Substitutions in a minibinder against a bacterial dUTP diphosphatase

This site on dUTP diphosphatase from an Oscillospiraceae bacterium poses a mixed chemical problem. Its strands expose hydrophobic side chains, which a binder must cover while also satisfying neighboring polar side chains and backbone groups. All structures and binding changes described here come from computation, not from experiment.

Target sequence: MNIIRFIKLDDRAVKPKKSTPGSAAFDMYAVLDSPVEIAAGGKARIPTGIALEQPDSGWVSLLFSRSGMGAEFMISLSNSVGVIDSDYRGEIVVSLKNSSNEVYTVNPGDRVAQLLPIQIPEVSLVEVEELNETNRSEGGFGSTGS

Starting 68-residue binder: GKYFSFKNEAARQLYEIIVFLLLAGGPQHYESAKKIAKVMFEEFPDSVRVKGKKLTPDEFLAEIKAEQ

Structure prediction before any mutation:
């Protein structure tokens, strides 16, 4: 059983929760004093008041847009898919980009992103002088030609 | 890849993460890839069709792996 622990950094923060029992991802909610308007072509950083502790270093969490925001209002995360590293303990802040030609308003308590925890492979980088050849040869028969 | 084209950058990034997980192998990485596929089905439905056909998550992952 894999457990993500979280804390509320603000008493207005909402526990991340799945919109349905079958949803793979958790909704993330805005913590705001008042509505934030994102101008056409503009960006805004929306705090969630949530910090996470993932199960171990084999985990990251992906952060991405909600379908209604993207399809209907042309709102997305500024980096498309965000990655929350396993050792990040800071507040999760959602950077939204408004690609429409209209103002978009984020209200306090709005769902502004989705969070998907996943397990990733452990990888060690080992420096070498040469790489093995593959079926996809680079430019030739494995010779030193150009 | 050759048969997958993504207009949405987030969908493309999720696809690349699936490729990585499938190549790494193992049941835990397959389950992660399947979770991502479910997100793509819900959030980016146009991105999970092959030649206009809707796939199941397992069929989608099989098509991605075959393309590699």
């Amino acid at each position: 059983m894999n457990i993500i622990r979280f804390i509320k950094l603000d008493d207005r923060a909402v526990k991340p929760k799945k919109s349905t029992p079958g949803s793979a991802a958790f909704d993330m909610y805005a913590v705001l004093d008042s509505p934030v308007e994102i101008a056409a072509g503009g960006k805004a950083r929306i705090p969630t008041g949530i910090a996470l502790e993932q199960p171990d270093s084999g985990w990251v969490s992906l952060l991405f847009s909600r379908s209604g925001m993207g399809a209907e209002f042309m709102i997305s995360l500024s980096n498309s898919v965000g990655v929350i590293d396993s050792d990040y303990r800071g507040e999760i802040v959602v950077s939204l980009k408004n690609s429409s030609n209209e103002v978009y308003t984020v209200n306090p308590g709005d769902r502004v992103a989705q969070l998907l925890p996943i397990q990733i492979p452990e990888v060690s980088l080992v420096e070498v002088e040469e790489l093995n050849e593959t079926n996809r040869s680079e430019g030739g028969f494995g010779s030193t030609g150009s | 890849g050759k048969y997958f084209s993504f207009k949405n950058e987030a969908a493309r990034q999720l696809y690349e993460i699936i490729v990585f997980l499938l190549l790494a192998g193992g049941p835990q990485h397959y389950e992660s890839a399947k979770k991502i596929a479910k997100v793509m089905f819900e959030e980016f439905p146009d991105s999970v069709r092959v030649k206009g056909k809707k796939l199941t998550p397992d069929e989608f992952l099989a098509e991605i792996k075959a393309e590699q």

In the starting model, binder helix 1 runs past target Ser80, Val81, Leu62 and Pro121, while helix 2 stretches from target Pro121 across Ile118 and Phe64 to Ser67. Each mutant is built from and compared with the working design, the best so far. Substitutions always refer to the binder.

The substitution p.His29Leu is predicted to destabilize the complex. Binder His29, in helix 2, lies against target Ile120 and Pro121, whereas the mutant has no reliable pose. A branched side chain may suit this patch less well than a flat ring, and His29 stays.

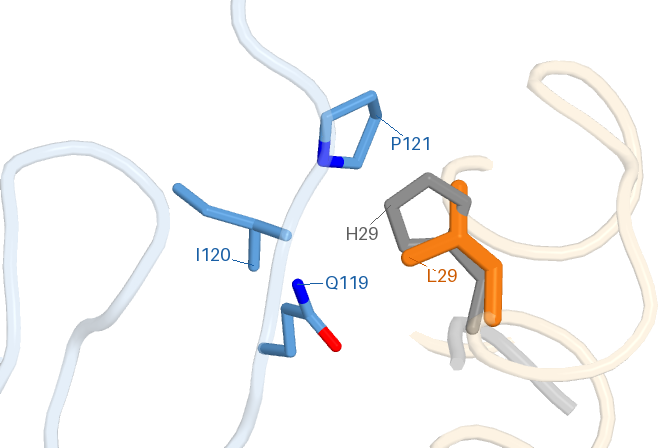
The p.His29Leu site beside target Gln119, Ile120 and Pro121, with the old side chain gray, the new one orange and target residues blue. Dashes in these pictures mark polar contacts in a single prediction; the description keeps to bonds found in a majority of the models.

Combining p.Ala24Asn, p.Ser32Glu, p.Glu42Gln and p.Glu43Arg is predicted to destabilize the complex greatly. Originally, binder Ala24 touches target Pro121, Ser32 hydrogen-bonds to the backbone of target Gln119, Glu42 grazes target Ser67, and Glu43 hydrogen-bonds to target Ser67 and Gln114. Crowding or charge changes could be responsible, but without a dependable pose the cause is unresolved.

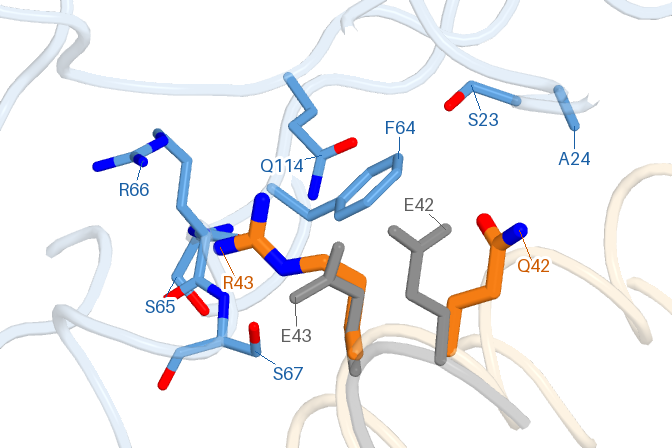
The substitutions p.Glu43Arg and p.Glu42Gln, overlaid on the earlier pose near target Phe64, Ser67 and Gln114.

For p.Gln28Tyr with p.Ile36Leu, a large destabilization is predicted. In helix 2, Gln28 contacts target Gln119, and Ile36 meets target Leu62 and Ile118. The mutant cannot be placed with confidence; either the added ring or the shifted branch point might spoil the fit.

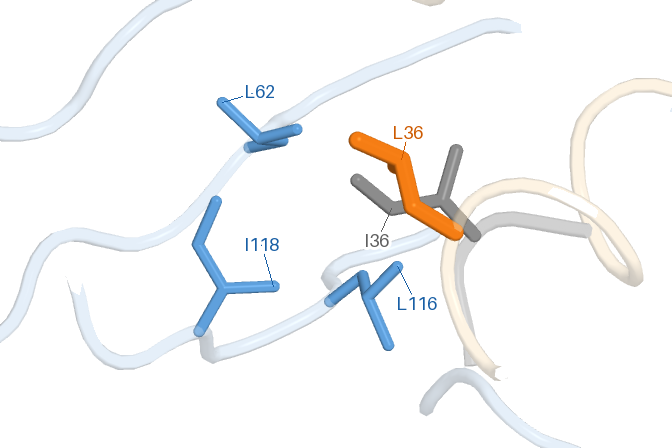
The p.Ile36Leu site with target Leu62, Leu116 and Ile118.

The mutant carrying p.Ile17Trp, p.Ser32Thr, p.Val39Tyr and p.Glu43Tyr is predicted to form a less stable complex. Beforehand, binder Ile17 covers target Leu62, and binder Val39 covers target Phe64 and Leu116. All four replacements add bulk, which may obstruct close approach, although the new pose is too uncertain to show this.

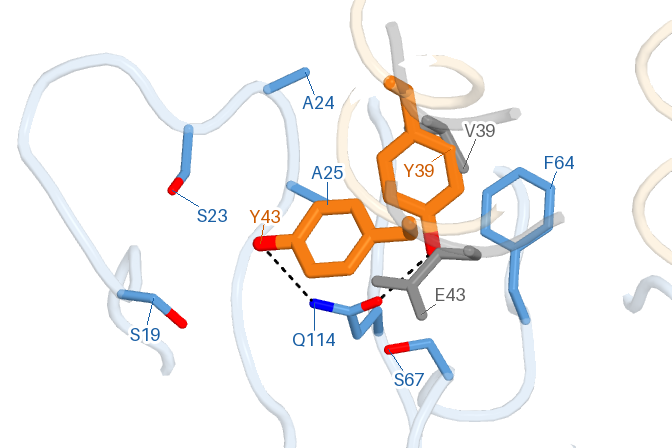
The substitutions p.Val39Tyr and p.Glu43Tyr near target Ala24, Phe64, Ser67 and Gln114.

The single substitution p.Lys35Ala is predicted to stabilize the complex. Binder Lys35, in helix 2, rests against target Leu116, whereas alanine only brushes that residue and target Ala24. The gain may come from removing a flexible, charged chain from a hydrophobic surface, or from alanine's preference for helices. This mutant becomes the working design.

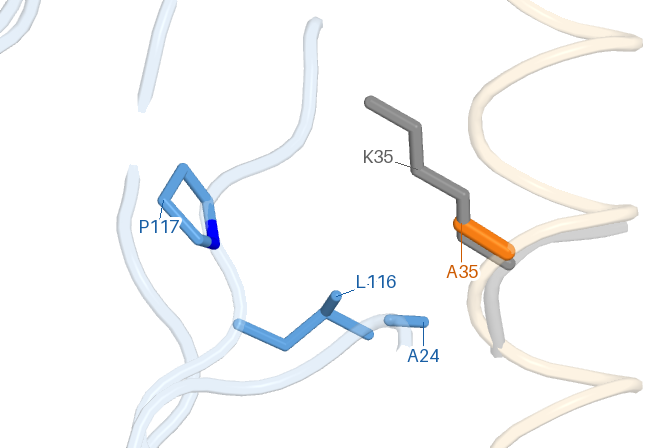
The p.Lys35Ala site with target Ala24, Leu116 and Pro117.

Together, p.Lys38Arg and p.Glu43Ser leave predicted stability about the same. Binder Lys38 has no consistent partner, but arginine hydrogen-bonds to the backbone of target Gly22, and binder Val39 gains contact with target Ala24 and Ala25. Binder Ser43 keeps the bond to target Gln114 and loses those to Ser67. Gains and losses may cancel, and the pair is not adopted.

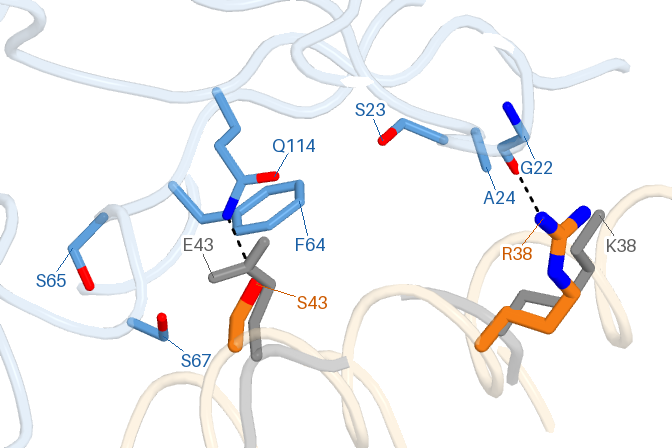
The substitutions p.Glu43Ser and p.Lys38Arg near target Gly22, Ala24, Ser67 and Gln114.

Introducing p.Leu21Trp, p.Ala24Arg, p.Ser32Asp and p.Glu43Arg is predicted to destabilize the complex severely. In the working design, binder Leu21 and Ala24 both meet target Pro121, and binder Ser32 lies against target Ile118. Bulk and charge on this nonpolar surface are plausible causes, as is the charge reversal at position 43, but no credible pose emerges to distinguish them.

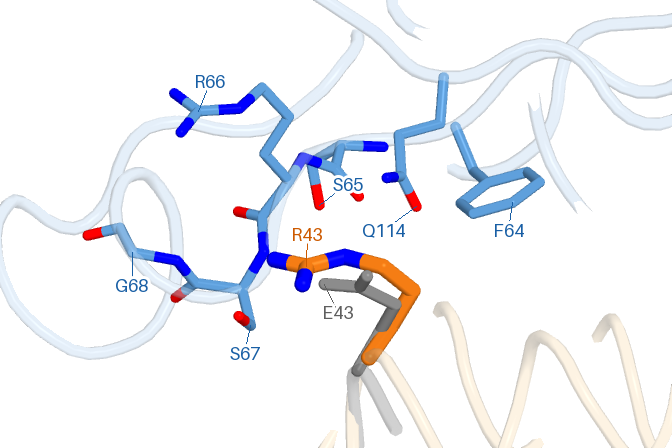
The substitution p.Glu43Arg, overlaid on the earlier pose near target Ser65, Arg66, Ser67 and Gln114.

Alone, p.Glu43Ser has no appreciable effect on predicted stability and is not kept. Serine still touches target Ser67 and hydrogen-bonds to Gln114, so glutamate's bonds to Ser67 appear dispensable. The result also suggests that Arg38 adds little in the earlier pair.

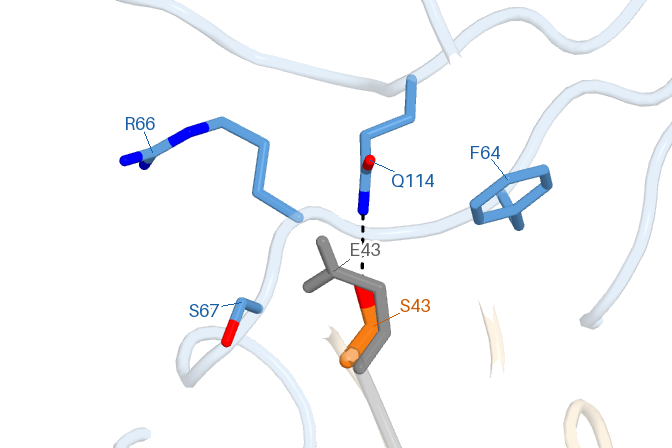
The p.Glu43Ser site with target Phe64, Arg66, Ser67 and Gln114.

With p.Ala24Gly, the prediction is a destabilized complex. The substitution removes the helix 1 methyl group that touches target Pro121, and the pose becomes uncertain. Both the lost contact and glycine's tendency to loosen helices could contribute.

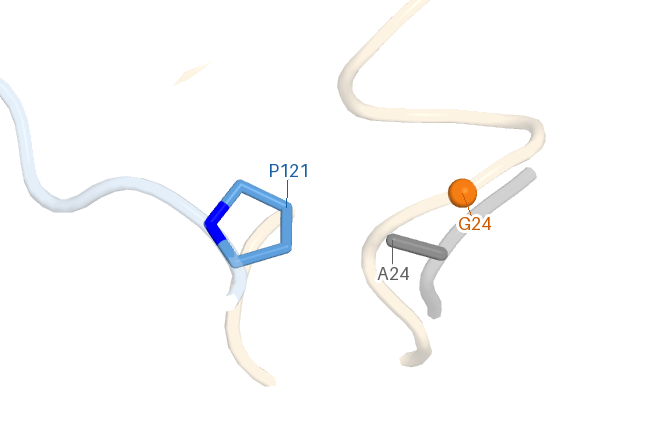
The p.Ala24Gly site beside target Pro121.

The set p.Glu9Asp, p.Gln28Met, p.Lys38Phe and p.Glu43Asp is predicted to lower the stability of the complex. It alters binder contacts with target Ser80 (from Glu9), Gln119 (from Gln28), and Ser67 and Gln114 (from Glu43). Aspartate has less reach than glutamate and favors helices less, but no trustworthy pose is available and no single substitution can be blamed.

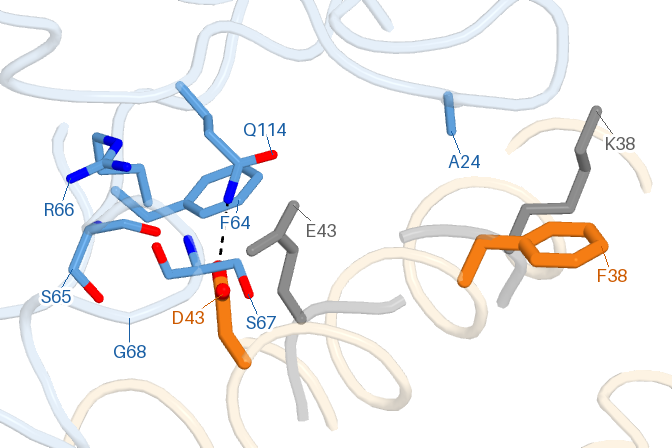
The substitutions p.Glu43Asp and p.Lys38Phe near target Ala24, Phe64, Ser67 and Gln114.

Pairing p.Leu23Ala with p.Val39Ala is predicted to stabilize the complex, and both are carried forward. Binder position 23, in helix 1, has no lasting target contact before or after. Binder Ala39 retains target Phe64 but gives up Leu116, and binder Glu43 loses its bond to target Gln114. These losses do not explain the gain, which might reflect a more favorable helix or closer seating.

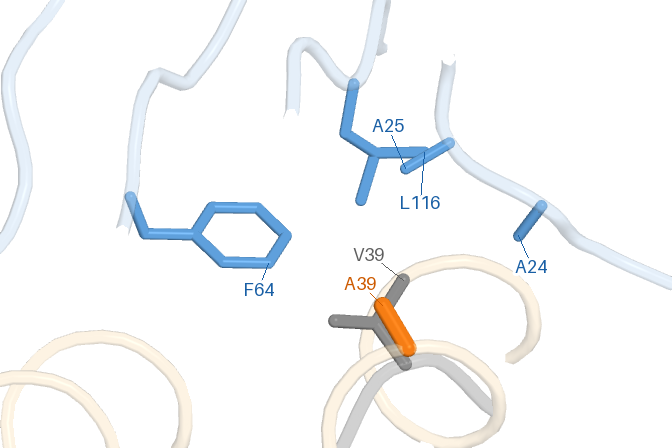
The p.Val39Ala site with target Ala24, Ala25, Phe64 and Leu116.

The double mutant p.Ile36Val, p.Phe44Leu is predicted to destabilize the complex. Binder Val36 keeps target Leu116 and Ile118 but no longer reaches Leu62. In the loop after helix 2, Phe44 lies against target Phe64, whereas leucine merely skims target Ser65 and Ser67. Binder Lys38 gains a bond to the target Gly22 backbone, and binder Glu43 trades its contacts with the target Ser67 side chain for a backbone-to-backbone bond. Reduced hydrophobic coverage probably outweighs these adjustments.

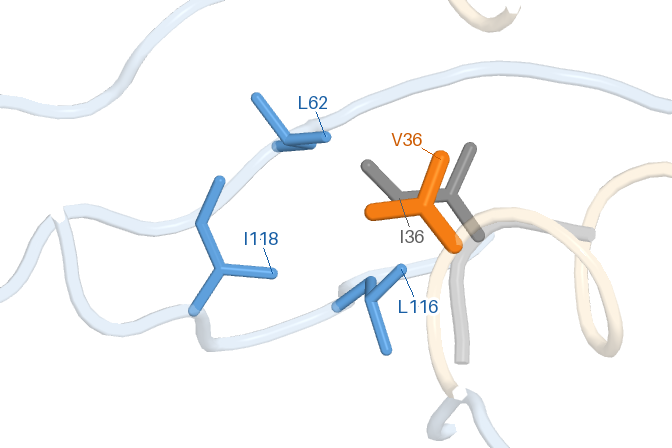
The p.Ile36Val site in the double mutant, with target Leu62, Leu116 and Ile118.

By itself, p.Ile36Val is also predicted to destabilize the complex. Of isoleucine's target partners, Leu62, Leu116 and Ile118, valine retains only Leu116. Binder Glu43 loses some contact with target Ser67, and binder Lys38 again bonds to target Gly22. Isoleucine's extra carbon seems necessary to span the hydrophobic patch, so Ile36 stays.

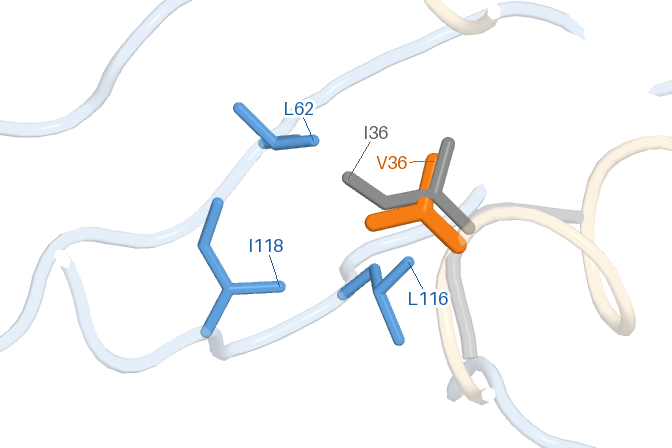
The p.Ile36Val site in the single mutant, with target Leu62, Leu116 and Ile118.

A more stable complex is predicted for p.His29Phe, which joins the working design. Phenylalanine preserves histidine's contacts with target Ile120 and Pro121 and adds Gln119. Because leucine fares worse than histidine here, hydrophobicity alone is an unlikely explanation; the patch appears to favor a broad aromatic face.

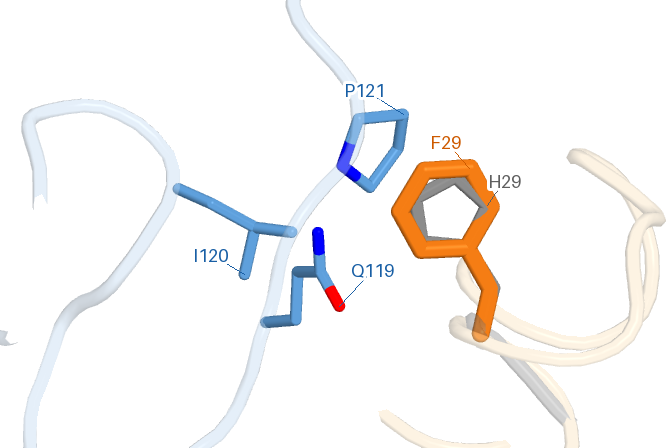
The p.His29Phe site with target Gln119, Ile120 and Pro121.

The combination of p.Ser5Asp, p.Lys38Arg, p.Phe41Val and p.Glu43Ser is predicted to stabilize the complex, and all four are retained. Where binder Lys38 only grazes target Gly22 and Ala24, arginine bonds to the Gly22 backbone and rests against Ala24. Binder Ser43 exchanges glutamate's bonds to target Ser67 for one to Gln114. Binder positions 5, in a loop, and 41, in helix 2, make no persistent target contact in either form. Since the Arg38 and Ser43 pair is neutral in an earlier design, the gain may depend on these other positions or on the intervening substitutions.

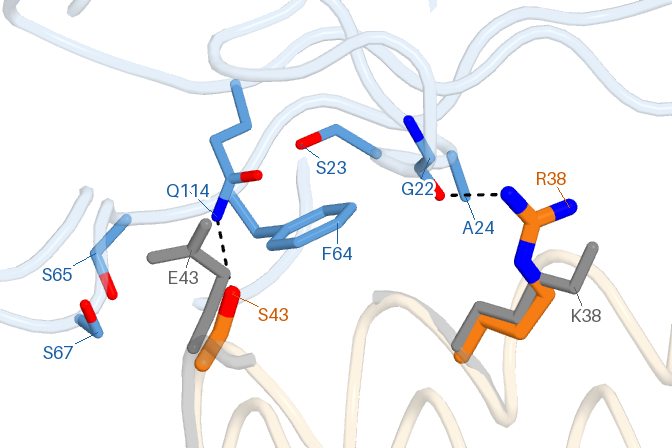
The substitutions p.Glu43Ser and p.Lys38Arg with target Gly22, Ala24, Ser67 and Gln114.

Adding p.Ile17Val, p.Glu42Gln, p.Ser43Thr and p.Phe44Tyr leaves predicted stability essentially unchanged, and none is kept. Binder Val17 loses target Leu62, while Gln42, like glutamate, touches the target only lightly. Binder Thr43 keeps the bond to target Gln114 and adds contact with Ser67, and binder Tyr44 stays against target Phe64 while hydrogen-bonding to Ser65. These additions may offset the lost hydrophobic contact.

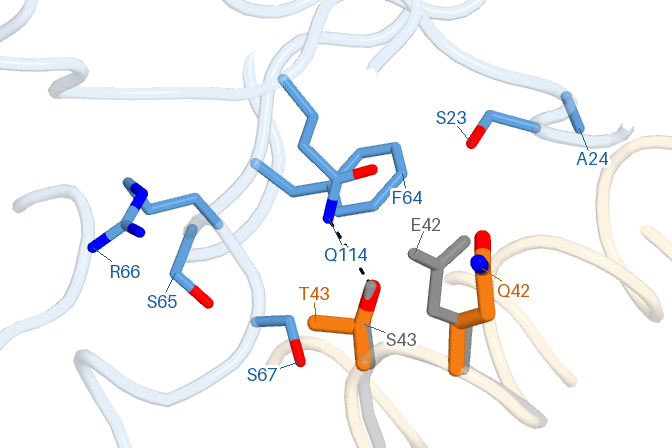
The substitutions p.Ser43Thr and p.Glu42Gln near target Ser23, Ala24, Ser67 and Gln114.

For p.Glu9Ser with p.Ser32Tyr, the complex is predicted to be strongly destabilized, and no reliable pose is found. Binder Glu9 otherwise contacts target Ser80, while binder Ser32 fits against target Ile118 and bonds to the Gln119 backbone. Tyrosine may be too large for that space, although its effect is not isolated.

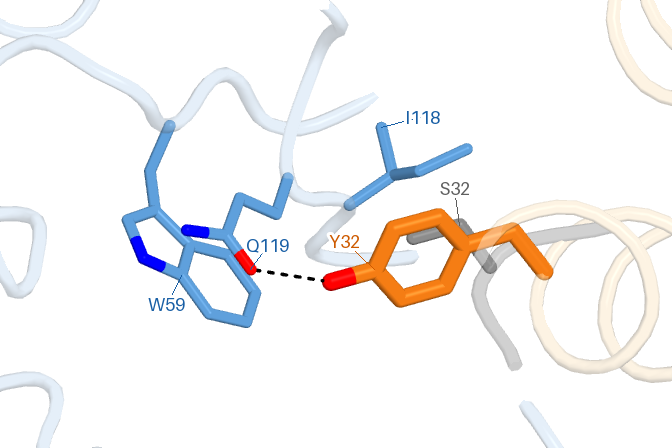
The p.Ser32Tyr site with target Trp59, Ile118 and Gln119.

The best design overall carries p.Ser5Asp, p.Leu23Ala, p.His29Phe, p.Lys35Ala, p.Lys38Arg, p.Val39Ala, p.Phe41Val and p.Glu43Ser. Its complex is predicted to be far more stable than the starting one, and its interface is modelled with confidence.

Final sequence: GKYFDFKNEAARQLYEIIVFLLAAGGPQFYESAKAIARAMVESFPDSVRVKGKKLTPDEFLAEIKAEQ

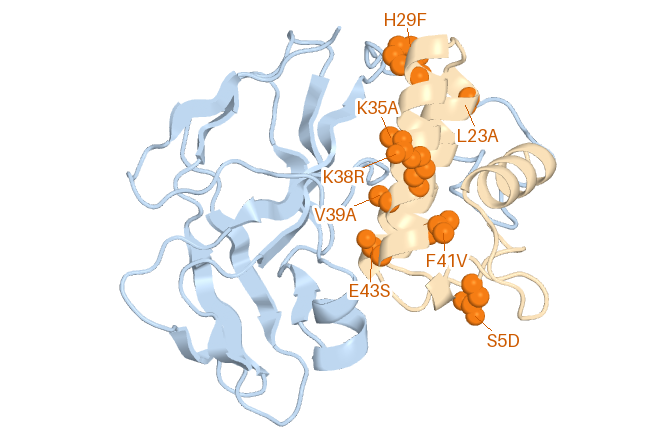
The final complex, with the target pale blue, the binder pale orange and side chains that differ from the start as orange spheres.

The predictions favor a closely fitted hydrophobic surface edged by hydrogen bonds. On the binder, this means an aromatic ring at 29 against target Ile120 and Pro121, isoleucine at 36 across target Leu62, Leu116 and Ile118, and alanine at 24 against target Pro121. Alanine is favored over lysine at 35 and is compatible with position 39, where it joins an aromatic residue at 44 in covering target Phe64. Binder Leu14, Ile17 and Phe20 complete the nonpolar face, although none is varied alone. Binder Gln13, Ser32 and Arg38 bond to the target backbone at Val81, Gln119 and Gly22, respectively, and a small hydroxyl side chain at 43 suffices for target Gln114.

The predictions disfavor leucine at 29, valine at 36 and glycine at 24. Larger or charged residues at 24 and 32, and arginine at 43, also look risky, but that evidence comes only from mutants with several substitutions.